# Designing a nanobody against a Eucalyptus lipid transfer family protein

The target is a Eucalyptus protein containing a bifunctional inhibitor/plant lipid transfer protein/seed storage helical domain. Its binding site is a largely hydrophobic surface formed by helices and neighbouring loops.

Target sequence: MTRKGPSPLVTSLLVTALILSSQLAPRVEAVCDASRLLPCLPAFGSPYVQPTAECCGRLKEQQPCLCDFMKDPRYRKYVDSPRAKEILQTCQIPYPRC

The binder is a nanobody (VHH) of 118 residues.

Starting sequence: QVQLVETGGGLVQPGGSLKLSCAASGSTLRPLLTGWYRQAPGKQRELVATMYGDRGKNSEDSVKGRFTISRDNAKNTVYLQMNSLKPEDTAVYYCNAWYDDGGLSNYWGQGTQVTVSS

Co-folded model of the target and the binder:
């Protein structure tokens, strides 16, 4: 599996690596895009704000990318956190094993 | 450093209207997401409305149809139009904004009091 990251080069490699990892499944373009999670920011920023249905849908969409976001210094503070675990649990999304 | 300053609070009678402003300074960046929150005495701070991008707007159920968030990019200011105000809307209102300035950063204003009373 090639490295995943926020750069355009890594994004292209992620699409290819997912296909190679599954061998014959085509990769969705721009699969890893942290901007898709913008609707989740209120929930990440406050323990009393629950994730909306839109936020949960975006987390499900980006679920294959969560480990990459947890390793990225720009997002790690929020995605690799106890609050992220609570949000994923509320959205019924398994916390990723990285 | 971004600084957020809320203005426009005050005393208003039930059924009245107020327009809150949140002016951002200290950066030329536009926020990824801006939100209005409120905290009534003895209660937890709660989200009221959010805006992301130019068009992504949400309001919480308790204020849906009465409060509208908007933005003036030229003034780097976000607004909360509050109509049909009720006594239960009495709270300190805070703005909050998220920026990408080399990483995700989150800023709060100091708040403005809104009092809805006869």
């Amino acid at each position: 599996m090639t490295r995943k990251g926020p750069s355009p080069l890594v994004t292209s490699l992620l699409v290819t690596a997912l296909i190679l990892s599954s061998q014959l499944a085509p990769r969705v373009e721009a699969v890893c895009d942290a901007s898709r999670l913008l609707p989740c920011l209120p929930a990440f920023g406050s323990p009393y704000v629950q994730p909306t249905a839109e936020c949960c849908g975006r987390l499900k969409e980006q679920q294959p990318c969560l480990c990459d976001f947890m390793k990225d210094p720009r997002y790690r503070k929020y995605v690799d956190s106890p609050r992220a675990k609570e949000i994923l649990q509320t959205c019924q999304i398994p916390y990723p094993r990285c | 450093q971004v600084q957020l300053v809320e203005t426009g609070g005050g005393l208003v009678q039930p059924g009245g209207s107020l327009k809150l402003s949140c002016a951002a300074s200290g950066s030329t960046l536009r926020p990824l997401l801006t939100g209005w929150y409120r905290q009534a005495p003895g209660k937890q701070r709660e989200l009221v409305a959010t805006m992301y991008g130019d068009r992504g707007k949400n309001s919480e159920d308790s204020v849906k149809g009465r409060f509208t968030i908007s933005r003036d990019n030229a003034k780097n200011t976000v607004y909360l139009q509050m109509n049909s105000l009720k006594p239960e809307d009495t709270a300190v209102y805070y703005c909050n904004a998220w920026y990408d300035d080399g990483g995700l950063s989150n800023y709060w204003g100091q708040g403005t009091q809104v009092t809805v009373s006869s």

All structures and binding outcomes described here are computed, and none has been measured in a laboratory. Numbering runs sequentially along each chain and follows no antibody scheme.

In the starting binder's CDR1, L32 rests on target L38, and L33 on target L41 and P42. In CDR2, Y52 lies against target L38 and P39 and hydrogen-bonds to target E54. In CDR3, W98 covers target L41, G45 and Y78, and L104 also meets Y78. From the framework, Q44 contacts target Y48, and L47 contacts target P42 and V49.

Each trial mutates the current lead, meaning the best binder so far, and is judged against it.

## Trial 1: L33A, Y52R and L104F

How do L33A, Y52R and L104F alter the way the binder recognises the target?

Result: Predicted recognition worsens greatly, and no reliable binding pose emerges. The mutations alter contact residues in all three CDRs, shrinking one leucine, enlarging another and putting a charge in place of a ring. Their separate effects cannot be told apart.

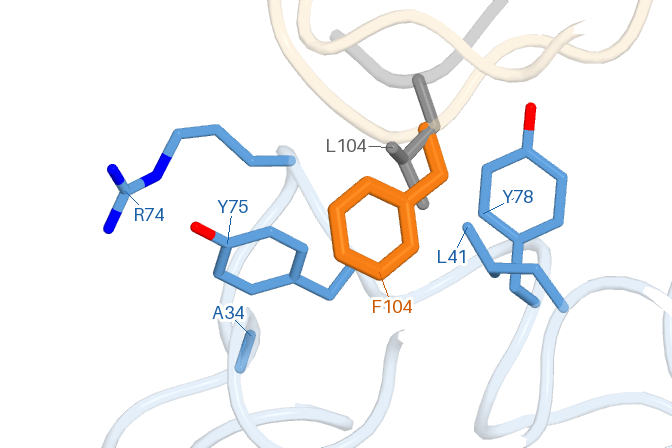
L104F beside target L41, Y75 and Y78, with the old side chain gray, the new one orange and target residues blue. In every panel, a dashed line is a polar contact in that particular model; the discussion ignores those that don't recur across predictions.

## Trial 2: W98F

How does the W98F variant compare with the current lead in affinity?

Result: Its predicted affinity falls far short, and its position on the target is uncertain. Phenylalanine is aromatic but probably too small to span target L41, G45 and Y78 as tryptophan's double ring does.

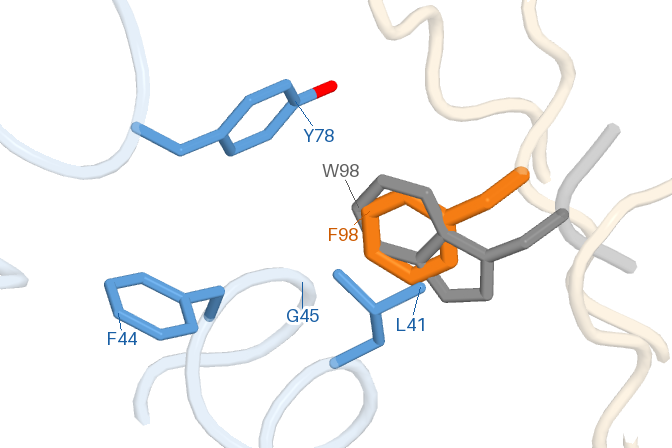
W98F with target L41, F44, G45 and Y78.

## Trial 3: L33M

What is the likely effect of L33M?

Result: Likely no real change in predicted binding, so leucine stays. Methionine keeps the contacts with target L41 and P42 and reaches L38, while binder L104 gains a backbone-to-backbone hydrogen bond with target R74. A flexible hydrophobic chain seems an adequate substitute, but the added contacts bring no clear benefit.

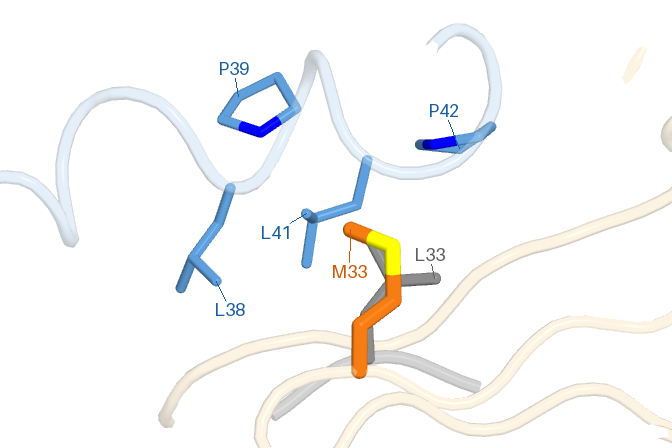
L33M with target L38, P39, L41 and P42.

## Trial 4: S105H

Can you predict how S105H affects complex formation?

Result: Complex formation is predicted to be about the same, and the mutation is not kept. In CDR3, serine has no steady target contact, and histidine only grazes target Y78. The backbone of binder L104 gains a hydrogen bond to that tyrosine while binder Y52 loses its bond to target E54, changes that may offset each other.

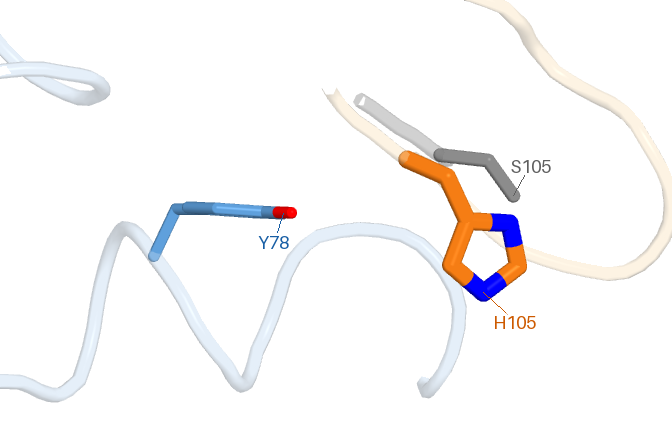
S105H beside target Y78.

## Trial 5: L33P

With L33P, does the binder become less sticky toward the target?

Result: Yes, it is predicted to be far less sticky, with no dependable pose. Proline lacks leucine's reach toward target L41 and P42, and its constrained backbone may also distort CDR1.

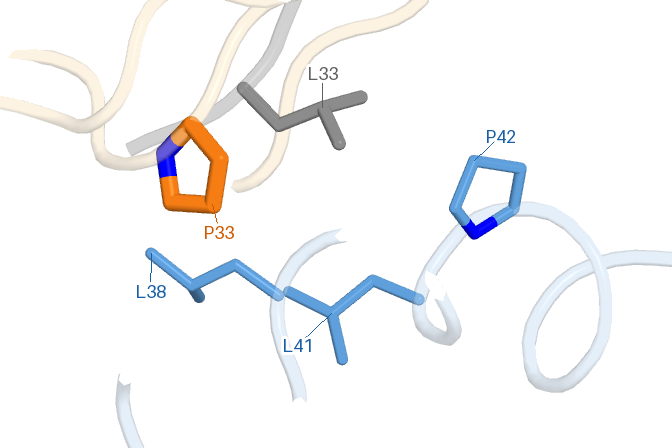
L33P with target L38, L41 and P42.

## Trial 6: L104M

How does L104M alter recognition of the target?

Result: Predicted recognition worsens. Leucine rests on target Y78, whereas methionine also reaches target L41 and Y75 and makes a backbone hydrogen bond to Y78. These extra contacts do not explain the loss, though holding a more flexible chain in place may carry a cost.

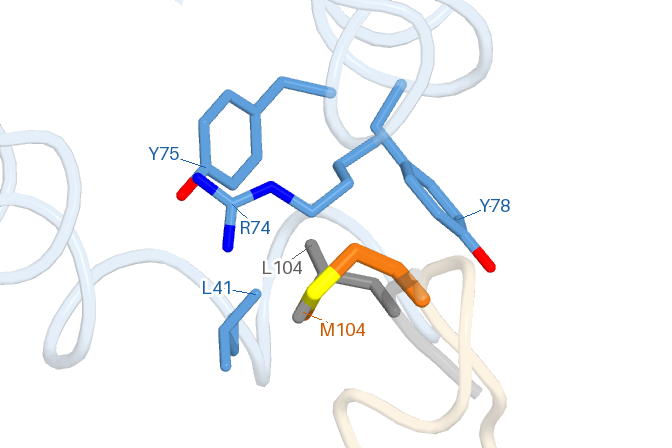
L104M with target L41, R74, Y75 and Y78.

## Trial 7: L33Y, G102A and L104N

How does a variant with L33Y, G102A and L104N compare with the current lead?

Result: It falls far short in predicted affinity and cannot be placed reliably. A bulky ring replaces the leucine on target L41 and P42, a polar amide replaces the leucine on target Y78, and CDR3 loses a flexible glycine that has no steady contact. Any of these could contribute.

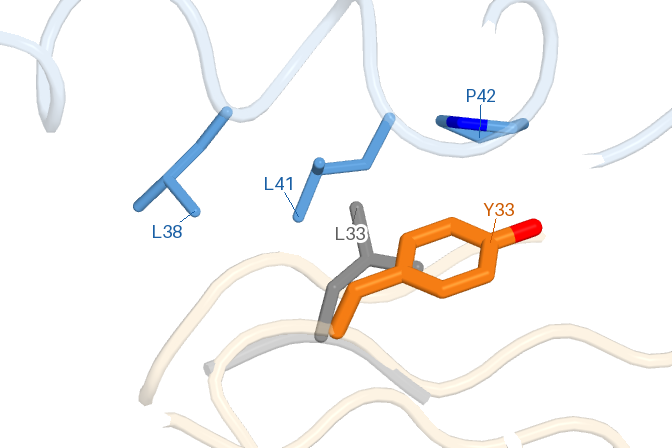
L33Y with target L38, L41 and P42.

## Trial 8: S105N

What is the likely effect of S105N?

Result: A gain in binding is predicted, and this variant becomes the current lead. Where serine has no steady partner, asparagine hydrogen-bonds to target K77. Its amide may offer a reach and geometry that serine and histidine lack.

Binder D100 also gains a salt bridge with target R74, and the backbone of binder L104 bonds to target Y78. That backbone bond appears with S105H too, so it is unlikely to explain the gain alone.

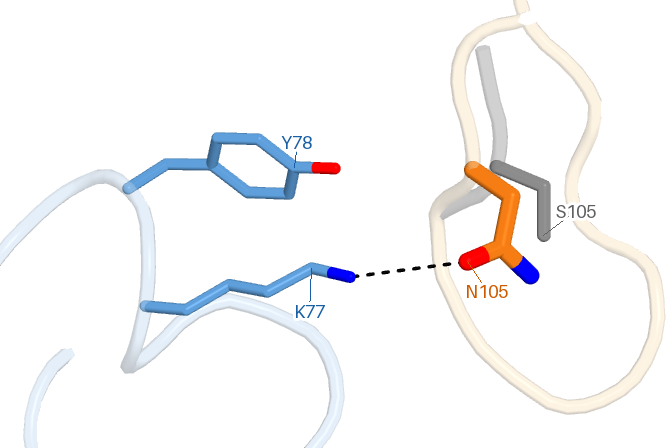
S105N with target K77 and Y78.

## Trial 9: Y52T, N58K and N106L

What do you predict for complex formation with Y52T, N58K and N106L?

Result: Complex formation is predicted to be favoured, and all three mutations are carried forward. In CDR2, threonine gives up tyrosine's contact with target P39 and its bond to E54, settling against target L38. Binder K58 just brushes the target's own T52, where asparagine has no steady contact.

In CDR3, position 106 trades a faint touch on target Y78 for packing against target G45, and binder W98 gains contact with target F44. Glycine has no side chain, so it plausibly leaves room for leucine to lie close to the helix. No single mutation can be given the credit.

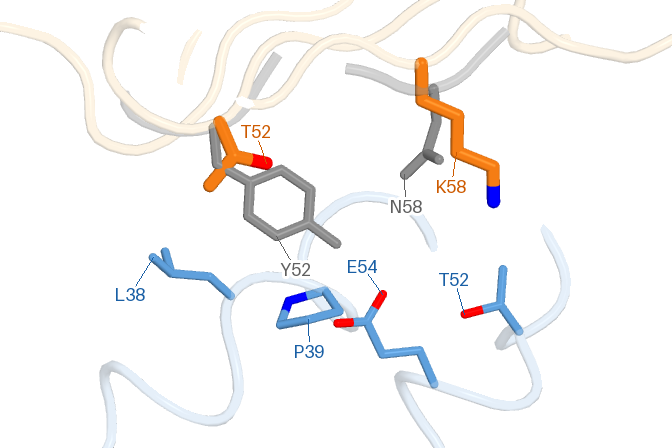
Y52T and N58K with target L38, P39, T52 and E54.

## Trial 10: T34N

Does T34N make the binder less sticky?

Result: No, it is predicted to be about equally sticky, and threonine stays. Neither residue makes a lasting target contact from this CDR1 position, which probably explains the tolerance.

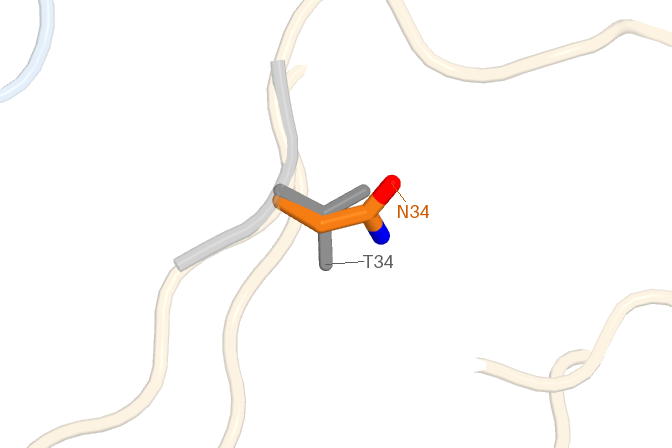
T34N, with no target residue close enough to be drawn.

## Trial 11: L106F

How does L106F change the binder's recognition of the target?

Result: Recognition is predicted to worsen. Phenylalanine keeps the contact with target G45 and adds Y78, so the contacts offer no obvious cause. The rigid ring may fit this space less well than leucine.

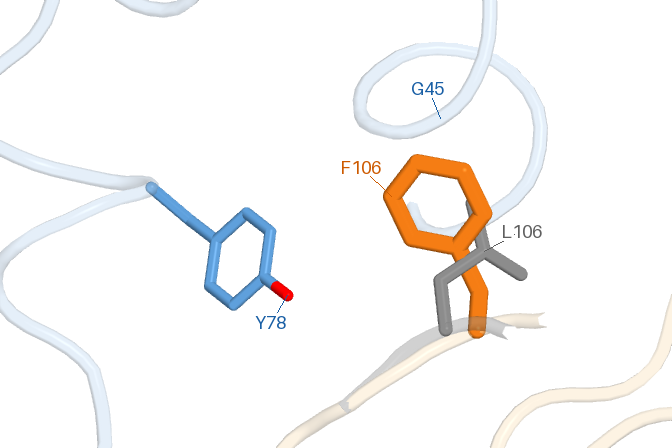
L106F with target G45 and Y78.

## Trial 12: D100L

How does the D100L variant compare with the current lead in affinity?

Result: It is predicted to outperform the current lead and takes its place. In CDR3, aspartate's salt bridge with target R74 gives way to leucine's glancing contact with R74 and Y75, and binder L104 loses its backbone bond to target Y78. The contacts do not explain the gain. One possibility is that the salt bridge fails to repay the cost of drawing aspartate away from water.

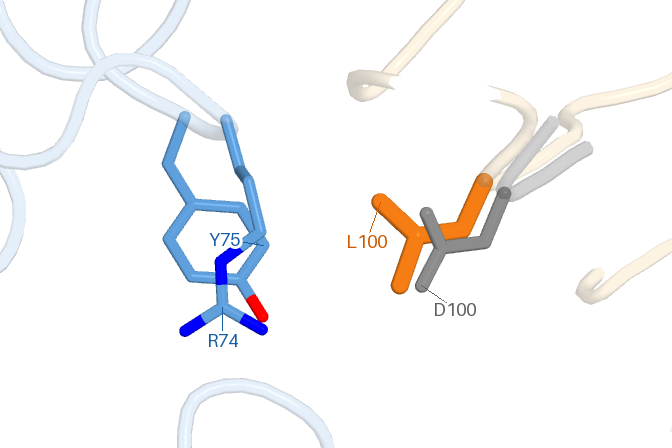
D100L with target R74 and Y75.

## Trial 13: R55G, L100F and N105H

What is the likely effect of combining R55G, L100F and N105H?

Result: Likely no real change in computed binding, and none is kept. Phenylalanine sits more fully against target R74 and Y75 than leucine does. Histidine loses the bond to target K77 and only skims Y78, while binder L32 leaves target L38. Position 55 in CDR2 has no steady contact either way. Gains and losses may cancel.

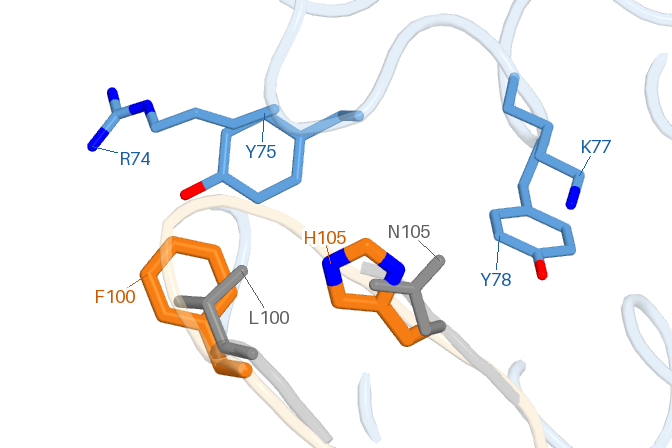
L100F and N105H with target R74, Y75, K77 and Y78.

## Trial 14: L32D, K58L and W98V

Can you predict how L32D, K58L and W98V affect complex formation?

Result: Complex formation is predicted to be strongly disfavoured, with no trustworthy pose. A charge replaces the leucine on target L38, the lysine near target T52 turns hydrophobic, and a small valine replaces the ring covering target L41, F44, G45 and Y78. The W98F result makes valine a suspect, but this trial does not isolate it.

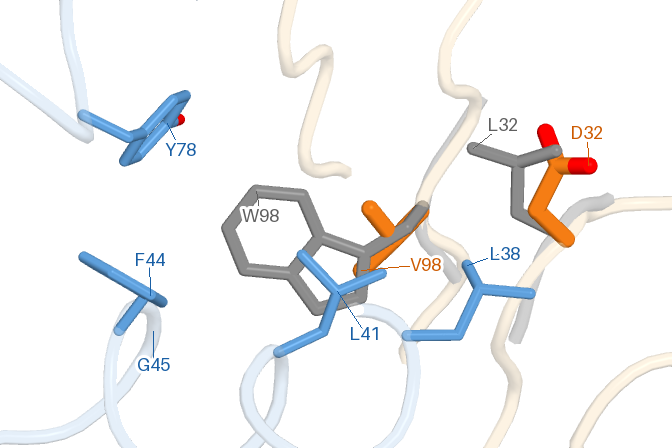
W98V and L32D laid onto the earlier design's pose, with target L38, L41, F44, G45 and Y78.

## Trial 15: L104V

With L104V, does the binder become less sticky?

Result: Yes, far less sticky in the prediction. Valine retains leucine's contacts with target Y75 and Y78 and the backbone bond to R74, but binder N105 loses its bond to target K77. That alone may not explain so large a drop. Valine is shorter and branches next to the backbone, so it may pack less snugly and shift CDR3.

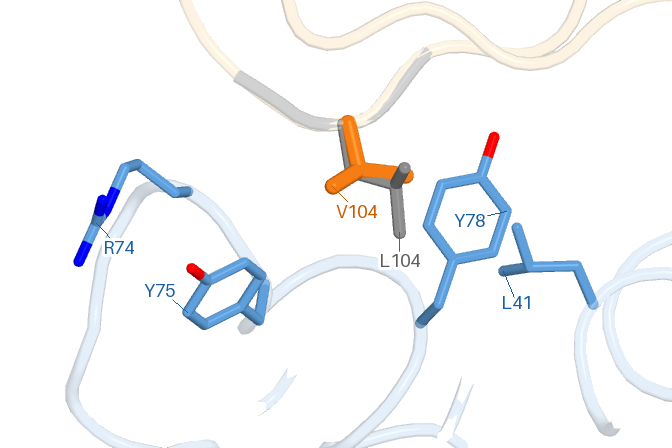
L104V with target L41, R74, Y75 and Y78.

## Trial 16: L33Y

How does L33Y on its own alter recognition?

Result: Predicted recognition worsens sharply. Tyrosine keeps contact with target P42 but loses L41. Binder W98 gains a hydrogen bond to the backbone of target L41, while binder N105 loses its bond to target K77. The ring seems to fit poorly where leucine and methionine both fit, disturbing CDR3 as well.

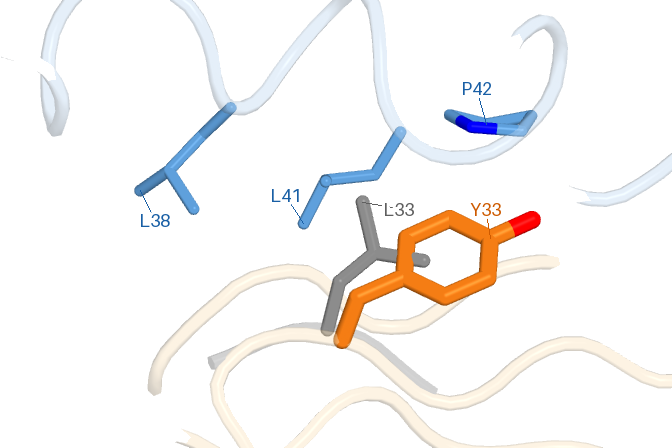
L33Y beside target L38, L41 and P42.

## Trial 17: W98Y

How does the W98Y variant measure up to the current lead?

Result: It falls far short in predicted affinity. Tyrosine still meets target L41 and Y78 and hydrogen-bonds to the backbone of L41 and G45, but loses tryptophan's packing against F44 and G45. The backbone of binder L104 gains bonds to target K77 and Y78. Together with W98F, this suggests that the broad ring matters and that new hydrogen bonds do not make up for it.

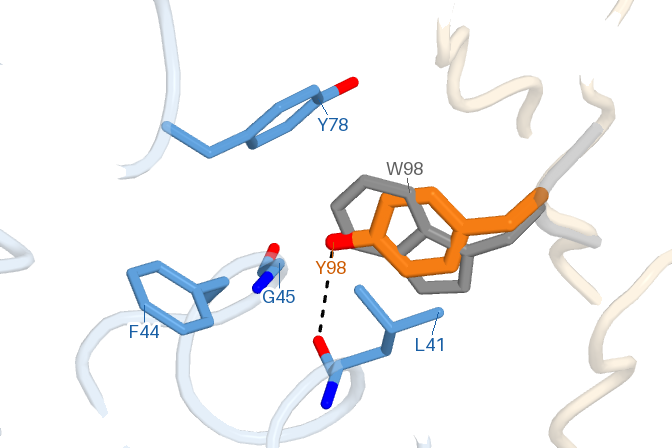
W98Y with target L41, F44, G45 and Y78.

## Trial 18: W98M

What is the likely effect of W98M?

Result: A large loss in binding is expected, and no convincing pose is found. Methionine is hydrophobic, but its narrow chain presumably cannot cover target L41, F44, G45 and Y78 as tryptophan does.

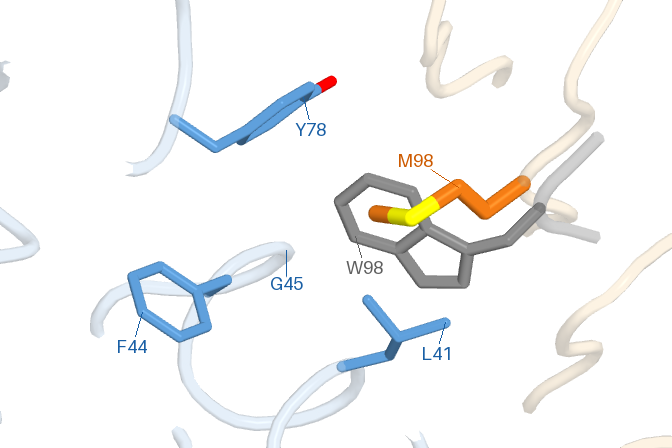
W98M with target L41, F44, G45 and Y78.

## Trial 19: L33M

What do you predict for complex formation when L33M is made in the current lead?

Result: It is predicted to leave complex formation essentially unaffected, so leucine stays. Both side chains rest on target L41 and P42, again suggesting that this spot suits a medium-sized hydrophobic chain.

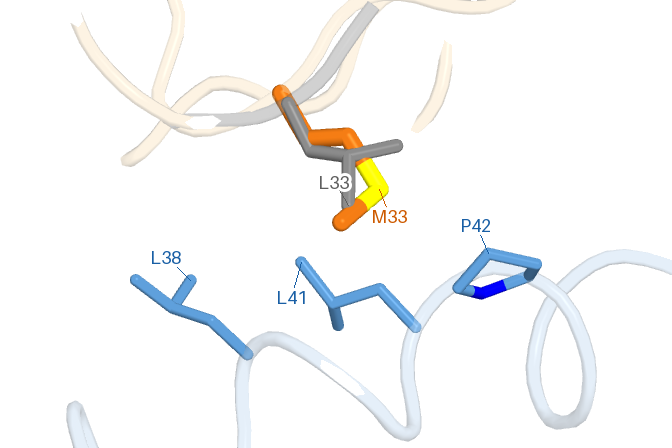
L33M with target L38, L41 and P42.

## The final design

The best design comes from trial 12 and carries Y52T, N58K, D100L, S105N and N106L. Its predicted binding is far better than that of the starting design, and its interface is modelled with confidence.

Final sequence: QVQLVETGGGLVQPGGSLKLSCAASGSTLRPLLTGWYRQAPGKQRELVATMTGDRGKKSEDSVKGRFTISRDNAKNTVYLQMNSLKPEDTAVYYCNAWYLDGGLNLYWGQGTQVTVSS

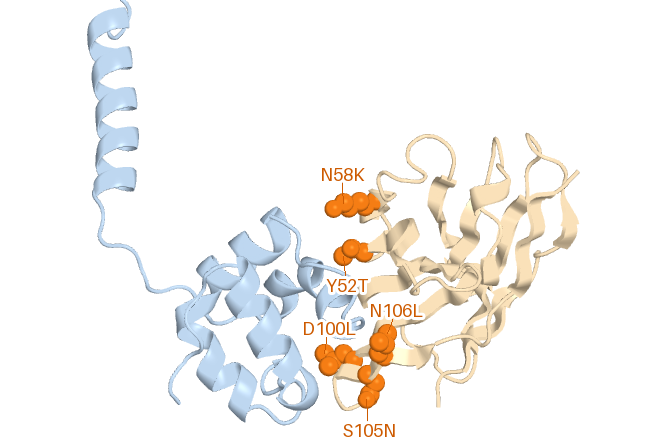
The whole final complex, with the target pale blue, the binder pale orange and side chains that differ from the start as orange spheres.

## What this target wants from a binder

The predictions favour a hydrophobic interface carried by binder positions 98, 33 and 104. Position 98 needs tryptophan across target L41, F44, G45 and Y78. Position 33 takes leucine or methionine against target L41 and P42. Position 104 does best with leucine against target Y75 and Y78, its backbone bonded to that of target R74.

Around this core, they favour asparagine at 105 to bond with target K77, and leucine over aspartate at 100. Binder T52, K58 and L106 are favoured as a group. Binder L32, Q44 and L47 contact target L38, Y48 and V49 respectively, though their individual importance is untested.

The predictions argue against smaller side chains at 98, proline or tyrosine at 33, valine or methionine at 104, and phenylalanine at 106. Several of these add contacts yet weaken predicted binding, so side-chain shape appears to be a better guide here than the number of contacts.